# An antibody Fv against an excisionase-family DNA-binding domain

One arginine stood out on the target, a DNA-binding domain of the excisionase family. Set in a helix, it was met by both chains of the starting antibody Fv, through packing and hydrogen bonds. Every structure and binding effect described here was inferred by computation, and none was measured.

Target sequence: MDEKLLYRVSDVAACLSLSRTKVYELVRSGTLPSVRIGSTRRVRGADLAAYVDSLERVSAEVLAEAVVAR

Starting design: VH: QVQLQESGPGLVKPSETLSVTCTVSGGSIFAPNHDPGWIRQPPGKGLEWIGSINSFGFTLYNPSLKSRVTISVDTSKNQFSLKLSSVTAADTAVYYCARQYDPEEEDWSLMNPILIDHWGQGTLVTVSS VL: DIQMTQSPSTLSASVGDSVTITCRASQSISDYLAWYQQKPGKAPKLLIYKASTLQSGVPSRFSGSGSGTEFTLTISSLQPDDFATYYCQQDYDNAFTFGQGTKLEIK

Predicted structure:
């Protein structure tokens, strides 16, 4: 269980197994909300979880088509 | 004042697991905005970043090594460790532990750089059949 | 994968000379480029980050420039202590790739 409520962008990249540049794009666009504490930028743990929950799952139909096409 | 010191086996047989431990003194493993990490250098060759671990325990690994690398932390001993599985002679190198610094970027339109600003002395690990 | 290529591989120069080492990335890395100095038997030392920002304690005779794919490290008025191997490193993606190194030797 995560004990911190606020994440650095680099923490998010490690957590999601994404490049730092991709996470930065998400933060910069507002797709992944961020907060400001003075000059520091952080991502709330709740917003990170909500972002993950909002992602569309690849459908079984799409996966079945990919297997057949092989 | 922070000092990093590697300790390792010196010699490892092919196909076995290489293990190196870094002991941190004069500070903690997880200083603000710092993450422990590992770099290696084959003798007479260049540097290769291996990976890092953050205070949440999430790891980031060099994609070329990811399938064989595990980085872990023992906060009670103020140590962090590297394991590299299924080694070959190509894994012979000086192994450096380090701390990576993620400084705050005042211009919010910019991504933070990542700096490797603290390095251990290095320990040679030889893989020999 | 982002490849980092340094040139030249070896550079000979005299004390007092000014030298330039070049680093090229296989794709744009903006200015996410660092320079390290390594002396024989020692760990690398950070000199410059974000292409042109000097690390604290590094003499001002070191300077860096560039963005995108082409970067340079310039050492003006070489001192005996500057004869070492220099590495560039990208910190743009998760591989943190180093260049192959440039050995600066005394002429």
């Amino acid at each position: 269980m995560d004990e911190k409520l606020l994440y650095r962008v680099s923490d998010v990249a490690a957590c999601l197994s994404l490049s730092r540049t991709k996470v930065y794009e998400l933060v910069r666009s507002g797709t992944l909300p961020s907060v400001r504490i003075g000059s520091t930028r952080r991502v709330r743990g709740a917003d990170l979880a909500a972002y993950v929950d909002s992602l569309e799952r690849v459908s079984a139909e799409v996966l079945a088509e990919a297997v057949v096409a092989r | 004042q922070v000092q990093l010191q590697e300790s390792g086996p010196g010699l490892v047989k092919p196909s076995e697991t290489l293990s190196v431990t870094c002991t941190v003194s004069g500070g903690s493993i997880f200083a603000p905005n710092h993450d422990p990490g590992w770099i290696r250098q084959p003798p007479g060759k260049g540097l290769e970043w291996i990976g890092s671990i953050n205070s949440f325990g999430f790891t980031l690994y060099n994609p070329s090594l990811k399938s064989r690398v595990t980085i872990s932390v023992d906060t009670s001993k103020n140590q962090f460790s590297l394991k590299l599985s299924s080694v070959t002679a190509a894994d012979t190198a000086v192994y450096y532990c380090a701390r990576q610094y993620d400084p705050e970027e005042e211009d919010w339109s910019l991504m933070n750089p990542i700096l490797i600003d603290h390095w251990g002395q290095g320990t040679l690990v030889t893989v020999s059949s | 994968d982002i490849q980092m290529t340094q040139s030249p591989s070896t550079l000979s120069a005299s004390v007092g000379d000014s030298v330039t080492i070049t680093c090229r990335a296989s794709q744009s890395i903006s200015d996410y480029l660092a320079w390290y100095q390594q002396k024989p038997g020692k760990a690398p030392k950070l000199l410059i980050y974000k292409a042109s920002t000097l690390q604290s304690g590094v003499p001002s005779r070191f300077s860096g420039s560039g963005s995108g794919t082409e970067f340079t490290l310039t050492i003006s008025s070489l001192q005996p202590d500057d004869f070492a191997t220099y590495y560039c490193q990208q910190d743009y993606d998760n591989a943190f790739t180093f260049g192959q190194g440039t050995k600066l030797e005394i002429k």

Numbering runs sequentially along each chain. Binder residues are labelled heavy or light, and all others belong to the target.

That arginine was R20. Nearby lay T21 and Y24, and the site extended over R8, a helical stretch carrying D11, A14 and C15, and strands bearing R36, R41 and R42. Each variant was made from, and compared with, the best design so far, here called the working design.

## Light Y92L

Light Y92, in CDR-L3, packed against T21. With Y92L, the binder was predicted to rank above the starting design, and the change was kept. The leucine only grazed R20 and T21, and heavy M111 lost its packing on T21. A smaller side chain may have fitted more easily, but the contacts did not explain the gain.

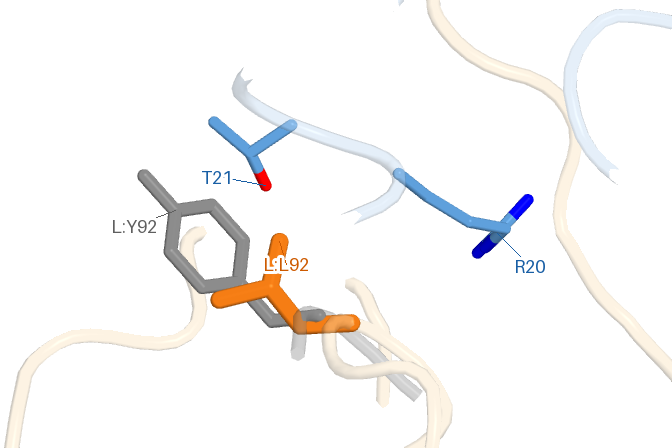
Light Y92L beside target R20 and T21, with the old side chain in gray, the new one in orange and target residues in blue. These views use one predicted model apiece and draw its polar contacts as dashes; the text follows the consensus of the predictions, so the two can differ.

## Heavy F56V/I114P

Heavy F56, in CDR-H2, lay against K4, Y7 and D11, while heavy I114, in CDR-H3, rested on R20. Modelled with the target, the variant seemed a far weaker binder and was discarded. It could not be placed reliably on the target. Valine lacks the reach of an aromatic ring and proline constrains the backbone, so either change could have been responsible.

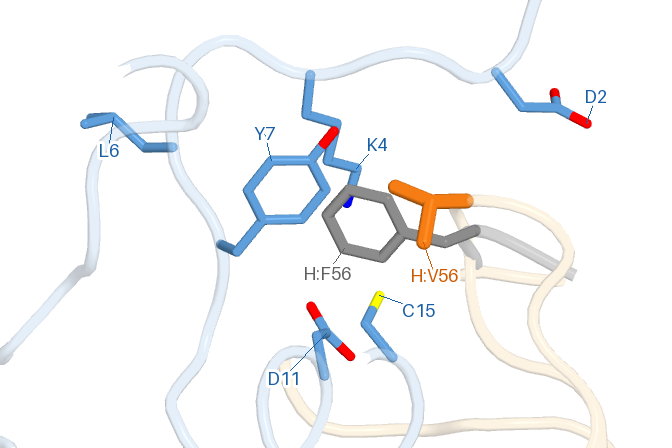
Heavy F56V with target residues including K4, Y7 and D11.

## Heavy F58V/W108Y

Heavy F58, in CDR-H2, covered A14 and C15. Heavy W108, in CDR-H3, spread over V35, R36, S39, T40 and R41, with hydrogen bonds involving backbone atoms to Y24, S39 and R41. The pair sharply reduced predicted binding and was dropped. Valine still reached A14 and C15, but tyrosine kept only the packing on R36 and S39 and the backbone bond to R41. The smaller ring was a plausible cause, although the valine may also have contributed.

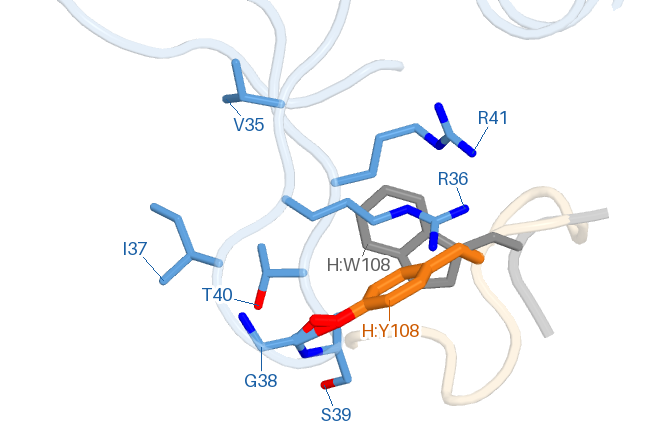
Heavy W108Y beside the target segment from V35 to R41.

## Heavy D102E/I114V

Heavy D102, in CDR-H3, packed on R8, formed a salt bridge with it and hydrogen-bonded to S10. Heavy I114 lay on R20. With both changed, the binder likely ranked alongside the working design, which stayed in place. Glutamate preserved the salt bridge and hydrogen bond, while valine barely reached R20. Heavy L60 lost contact with A14, and heavy W108 with Y24 and V35. Retaining the charge pair may have mattered more than these losses.

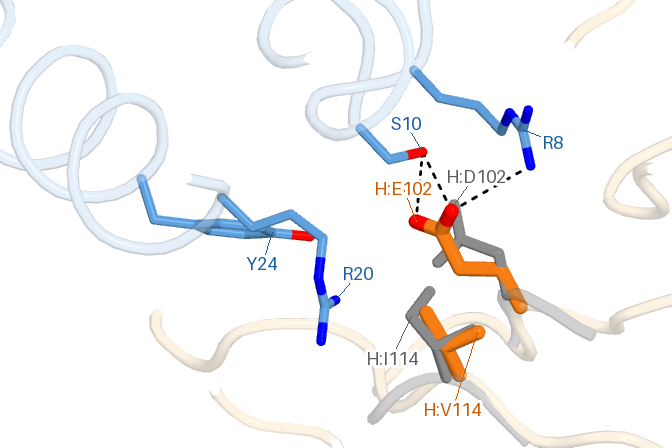
Heavy D102E/I114V with target R8, S10, R20 and Y24.

## Heavy D102E/S109N

The change to heavy D102, the partner of R8 and S10, was next combined with one at heavy S109, whose backbone bonded to Y24. In the model this variant appeared to bind more strongly, and it became the working design.

Glutamate again held R8 and S10, and heavy L60 and W108 lost the same contacts as before. Heavy N109 bonded to R28 through its backbone and to R41 through its side chain, while the backbone of heavy N112 picked up Y24. This richer network may explain the gain, though neither change was tested alone.

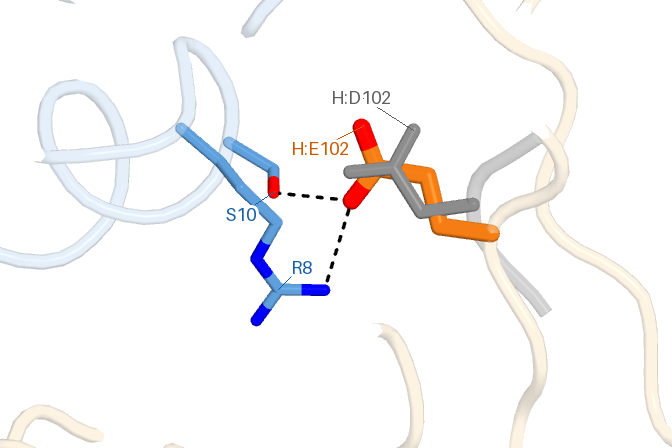
Heavy D102E with target R8 and S10.

## Heavy E106A

Heavy E106, in CDR-H3, only brushed S39. E106A did not appreciably alter predicted binding and was not retained. Alanine brushed S39 too. Even on an arginine-rich target, an acid without a positive partner apparently added little.

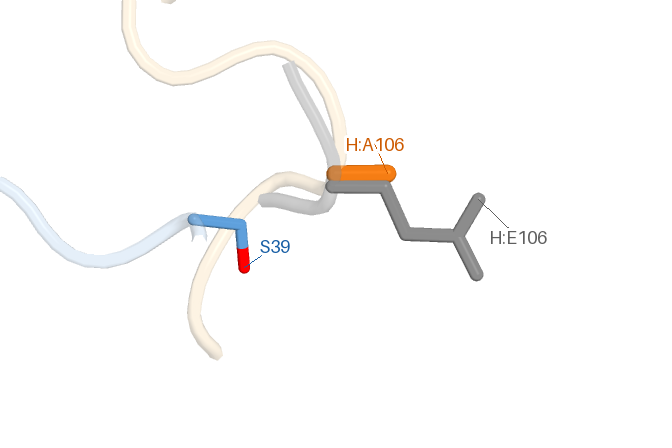
Heavy E106A near target S39.

## Heavy P36W

Heavy P36, in CDR-H1, had no persistent target contact. With P36W, the binder was expected to rank level with the working design, which was unchanged. Tryptophan found no partner either. Heavy L60 regained A14 and light N94 bonded to the backbone of R20, without evident benefit.

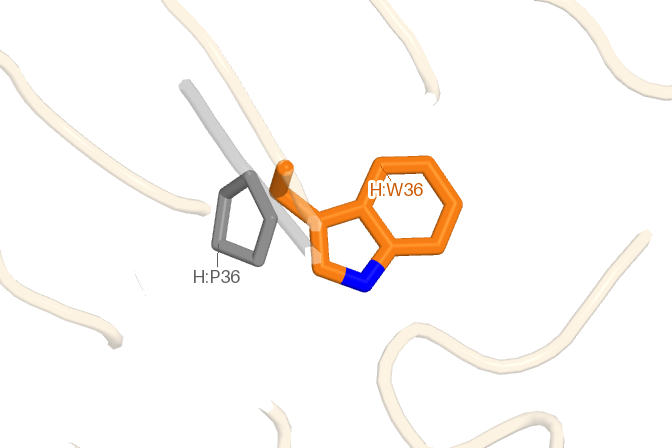
Heavy P36W, with no target residue near enough to be drawn.

## Heavy D35N/E105Y

Heavy D35, in CDR-H1, formed another salt bridge with R8, despite lying near the like-charged D11. Heavy E105, in CDR-H3, skimmed S39. The modelled variant seemed a weaker binder and was set aside. Asparagine scarcely touched R8, and tyrosine remained marginal at S39. The lost salt bridge was the likelier cause, since an amide mimics the shape of aspartate without its charge.

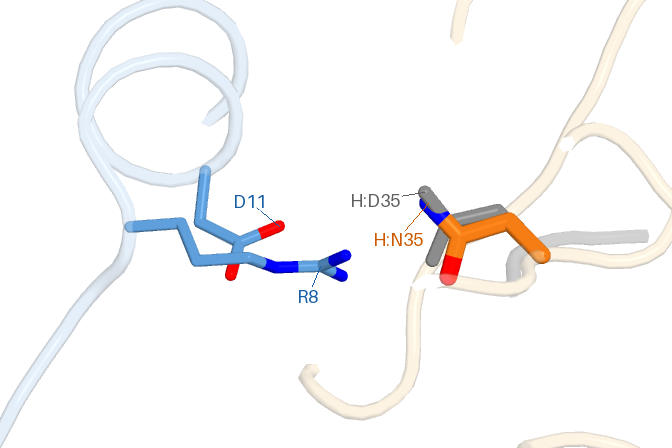
Heavy D35N with target R8 and D11.

## Heavy E104Y/W108Q

Heavy E104, in CDR-H3, packed on T40 and formed a salt bridge with R42. Heavy W108 by now lay on R36 and R41, its backbone bonded to the latter. Together the changes greatly reduced computed binding and were rejected. Tyrosine kept T40 but lost the salt bridge. Glutamine kept R36 and the backbone bond but no longer packed on R41. Both losses probably loosened the hold on the strands, in unknown proportions.

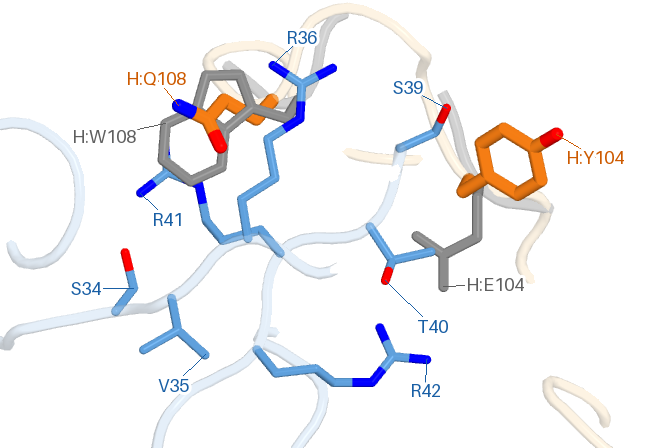
Heavy E104Y/W108Q with target residues including R36, T40, R41 and R42.

## Heavy Q100E/E106A

Heavy Q100, in CDR-H3, made no lasting target contact, and heavy E106 grazed S39. The resulting binder likely ranked beside the working design and did not replace it. The new glutamate found no partner, and alanine stayed at the edge of S39. Heavy D35 no longer sat close to D11, but moving an unpaired charge along the loop seemed to achieve little.

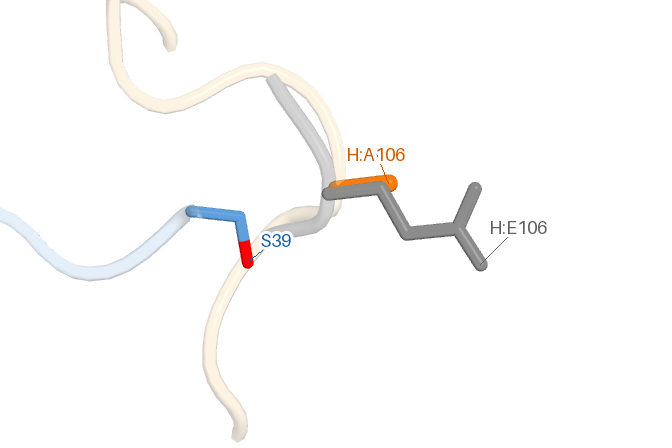
Heavy E106A near target S39.

## Heavy E106A/L110K

Heavy E106 lightly touched S39, as heavy L110, in the same loop, did Y24 and R28. In the modelled complex the variant seemed no different as a binder, and it was not adopted. Alanine made no stable contact and lysine just reached Y24, so both positions were probably peripheral. Heavy D35 again drew away from D11, and heavy N109 lost its bond to R41, suggesting that this bond was not essential.

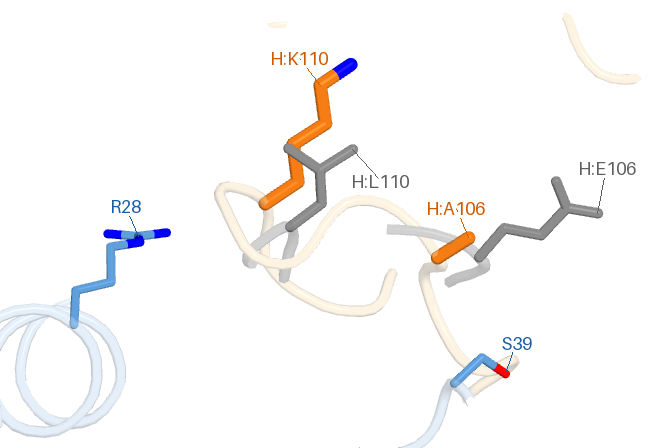
Heavy E106A/L110K with target R28 and S39.

## Heavy L60N and light Y32H

Neither heavy L60, in CDR-H2, nor light Y32, in CDR-L1, touched the target consistently in the working design. Replacing them boosted predicted binding, and both changes were carried forward.

Asparagine just reached A14, and histidine just reached R20. Elsewhere, heavy M111 regained T21, and light N94 packed on S19 and bonded to the backbone of R20, although heavy N109 let go of R41. The benefit may have been indirect, through better seating around R20, and could not be assigned to either change.

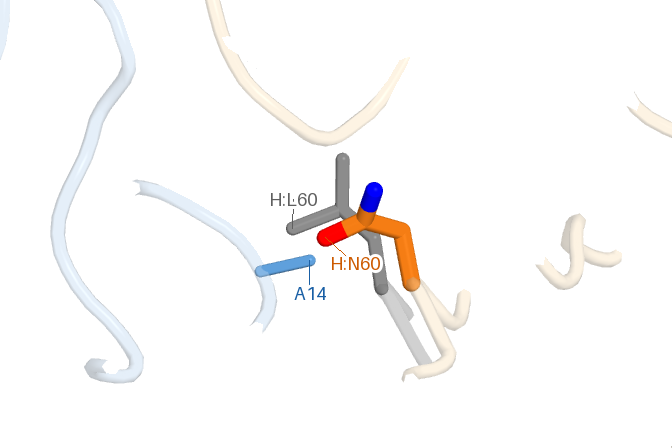
Heavy L60N near target A14.

## Light D93Q

Light D93, in CDR-L3, packed on S19 and hydrogen-bonded to the backbone of R20 and T21 and to the T21 side chain. With D93Q, the binder was predicted to rank with the working design, so aspartate stayed. Glutamine gave up that network and merely brushed R20. The contacts did not explain why this cost so little.

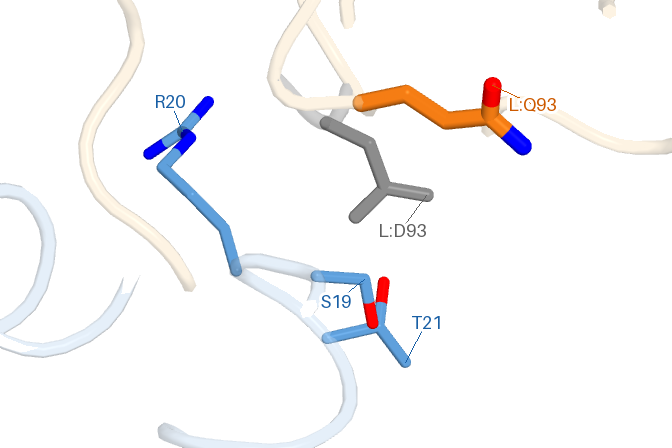
Light D93Q with target S19, R20 and T21.

## Heavy E105S/E106A

Heavy E105 grazed S39, and heavy E106 by then had no steady contact. The modelled variant seemed to bind about as well as the working design and was not taken further. Both new residues skimmed S39, heavy W108 packed on it, and heavy N109 recovered R41. Neither glutamate had formed a salt bridge, which probably made both dispensable.

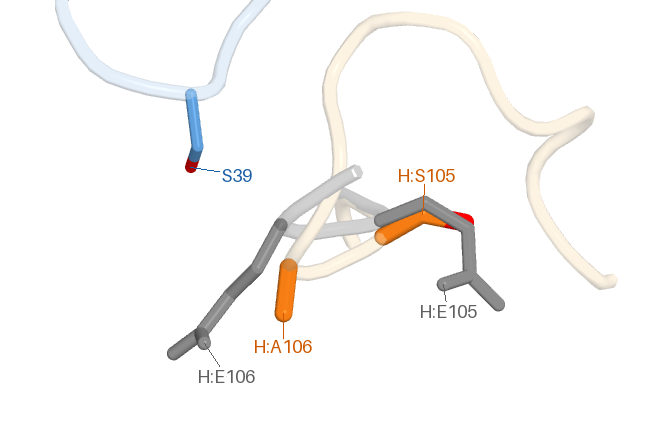
Heavy E105S/E106A near target S39.

## Heavy E102Q

Heavy E102 formed a salt bridge with R8 and a hydrogen bond with S10. E102Q reduced predicted binding and was discarded. Glutamine kept S10 but lost the salt bridge. Among other shifts, heavy N33 released R42 and heavy E104 gained a bond to T40. Because the two side chains are nearly the same size, this single change pointed to the negative charge as the important feature.

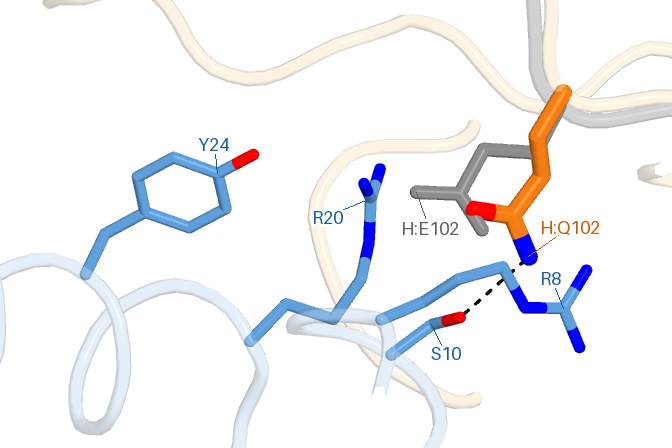
Heavy E102Q with target R8, S10, R20 and Y24.

## Heavy S28P/L110K

Heavy S28, in CDR-H1, had no regular target contact, and heavy L110 brushed Y24 and R28. With this pair, the binder likely ranked even with the working design, which was retained. Proline stayed clear of the target and lysine grazed Y24, again suggesting that little depended on the side chain at heavy 110.

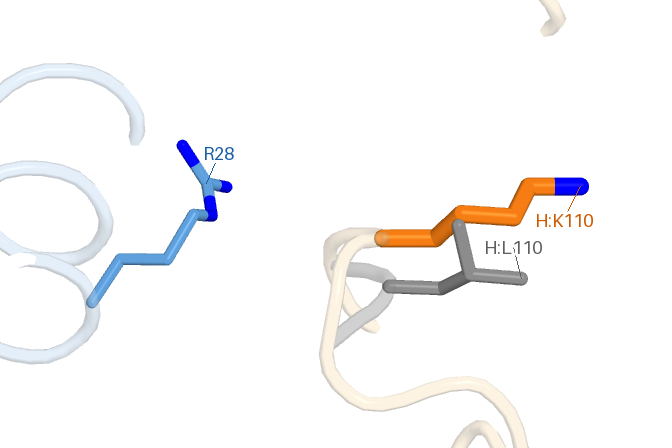
Heavy L110K near target R28.

## Heavy D35K/E105D

Heavy D35 paired with R8 close to D11, while heavy E105 skimmed S39. In the model the variant seemed a much weaker binder, and it was rejected. Lysine made no stable contact, even with D11, and aspartate stayed marginal at S39. Heavy N33 switched from R42 to R8, heavy N109 regained R41, and bonds from heavy N112 to Y24 and light N94 to R20 disappeared. Replacing the acid beside R8 with a positive charge was the likely cause, as heavy 105 had tolerated serine.

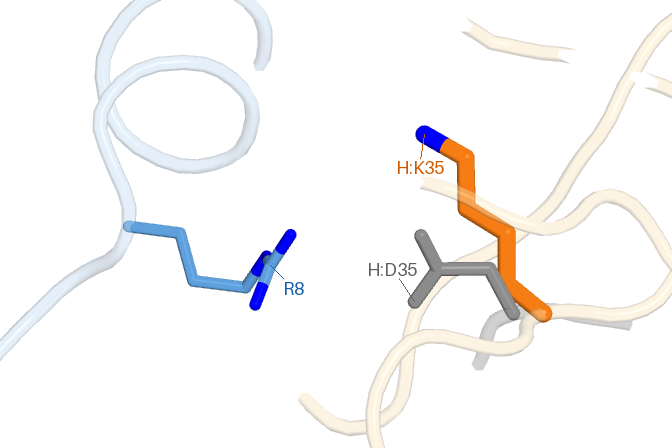
Heavy D35K near target R8.

## The final design

The best design combined heavy L60N/D102E/S109N with light Y32H/Y92L. It was predicted to bind far better than the starting design, with moderate confidence in the modelled interface.

Final design: VH: QVQLQESGPGLVKPSETLSVTCTVSGGSIFAPNHDPGWIRQPPGKGLEWIGSINSFGFTNYNPSLKSRVTISVDTSKNQFSLKLSSVTAADTAVYYCARQYEPEEEDWNLMNPILIDHWGQGTLVTVSS VL: DIQMTQSPSTLSASVGDSVTITCRASQSISDHLAWYQQKPGKAPKLLIYKASTLQSGVPSRFSGSGSGTEFTLTISSLQPDDFATYYCQQDLDNAFTFGQGTKLEIK

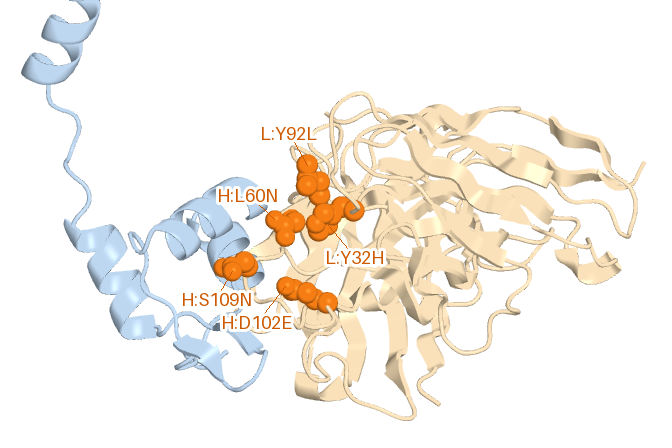
The whole final complex, with the target in pale blue, the binder in pale orange and the changed side chains as orange spheres.

## What the target wants from a binder

The predictions favored acids placed directly against arginines: aspartate at heavy 35 and glutamate or aspartate at heavy 102 for R8, and glutamate at heavy 104 for R42. They also favored large aromatic side chains, with heavy F56 on K4, Y7 and D11, heavy F58 on A14 and C15, and heavy W108 on R36 and R41. Of these positions, only heavy 102 was changed alone.

Around R20, the preferred model combined nonpolar packing from heavy M111 and I114 with hydrogen bonds, largely involving backbone atoms, from heavy N112 and light 91 to 94. Leucine was favored over tyrosine at light 92. Asparagine at heavy 60 and 109 and histidine at light 32 were favored as parts of paired changes.

The predictions argued against neutralizing or reversing the paired acids, shrinking the aromatics and, less certainly, placing proline at heavy 114. Changes tried at heavy 28, 36, 100, 106 and 110, and at light 93, offered no computed advantage.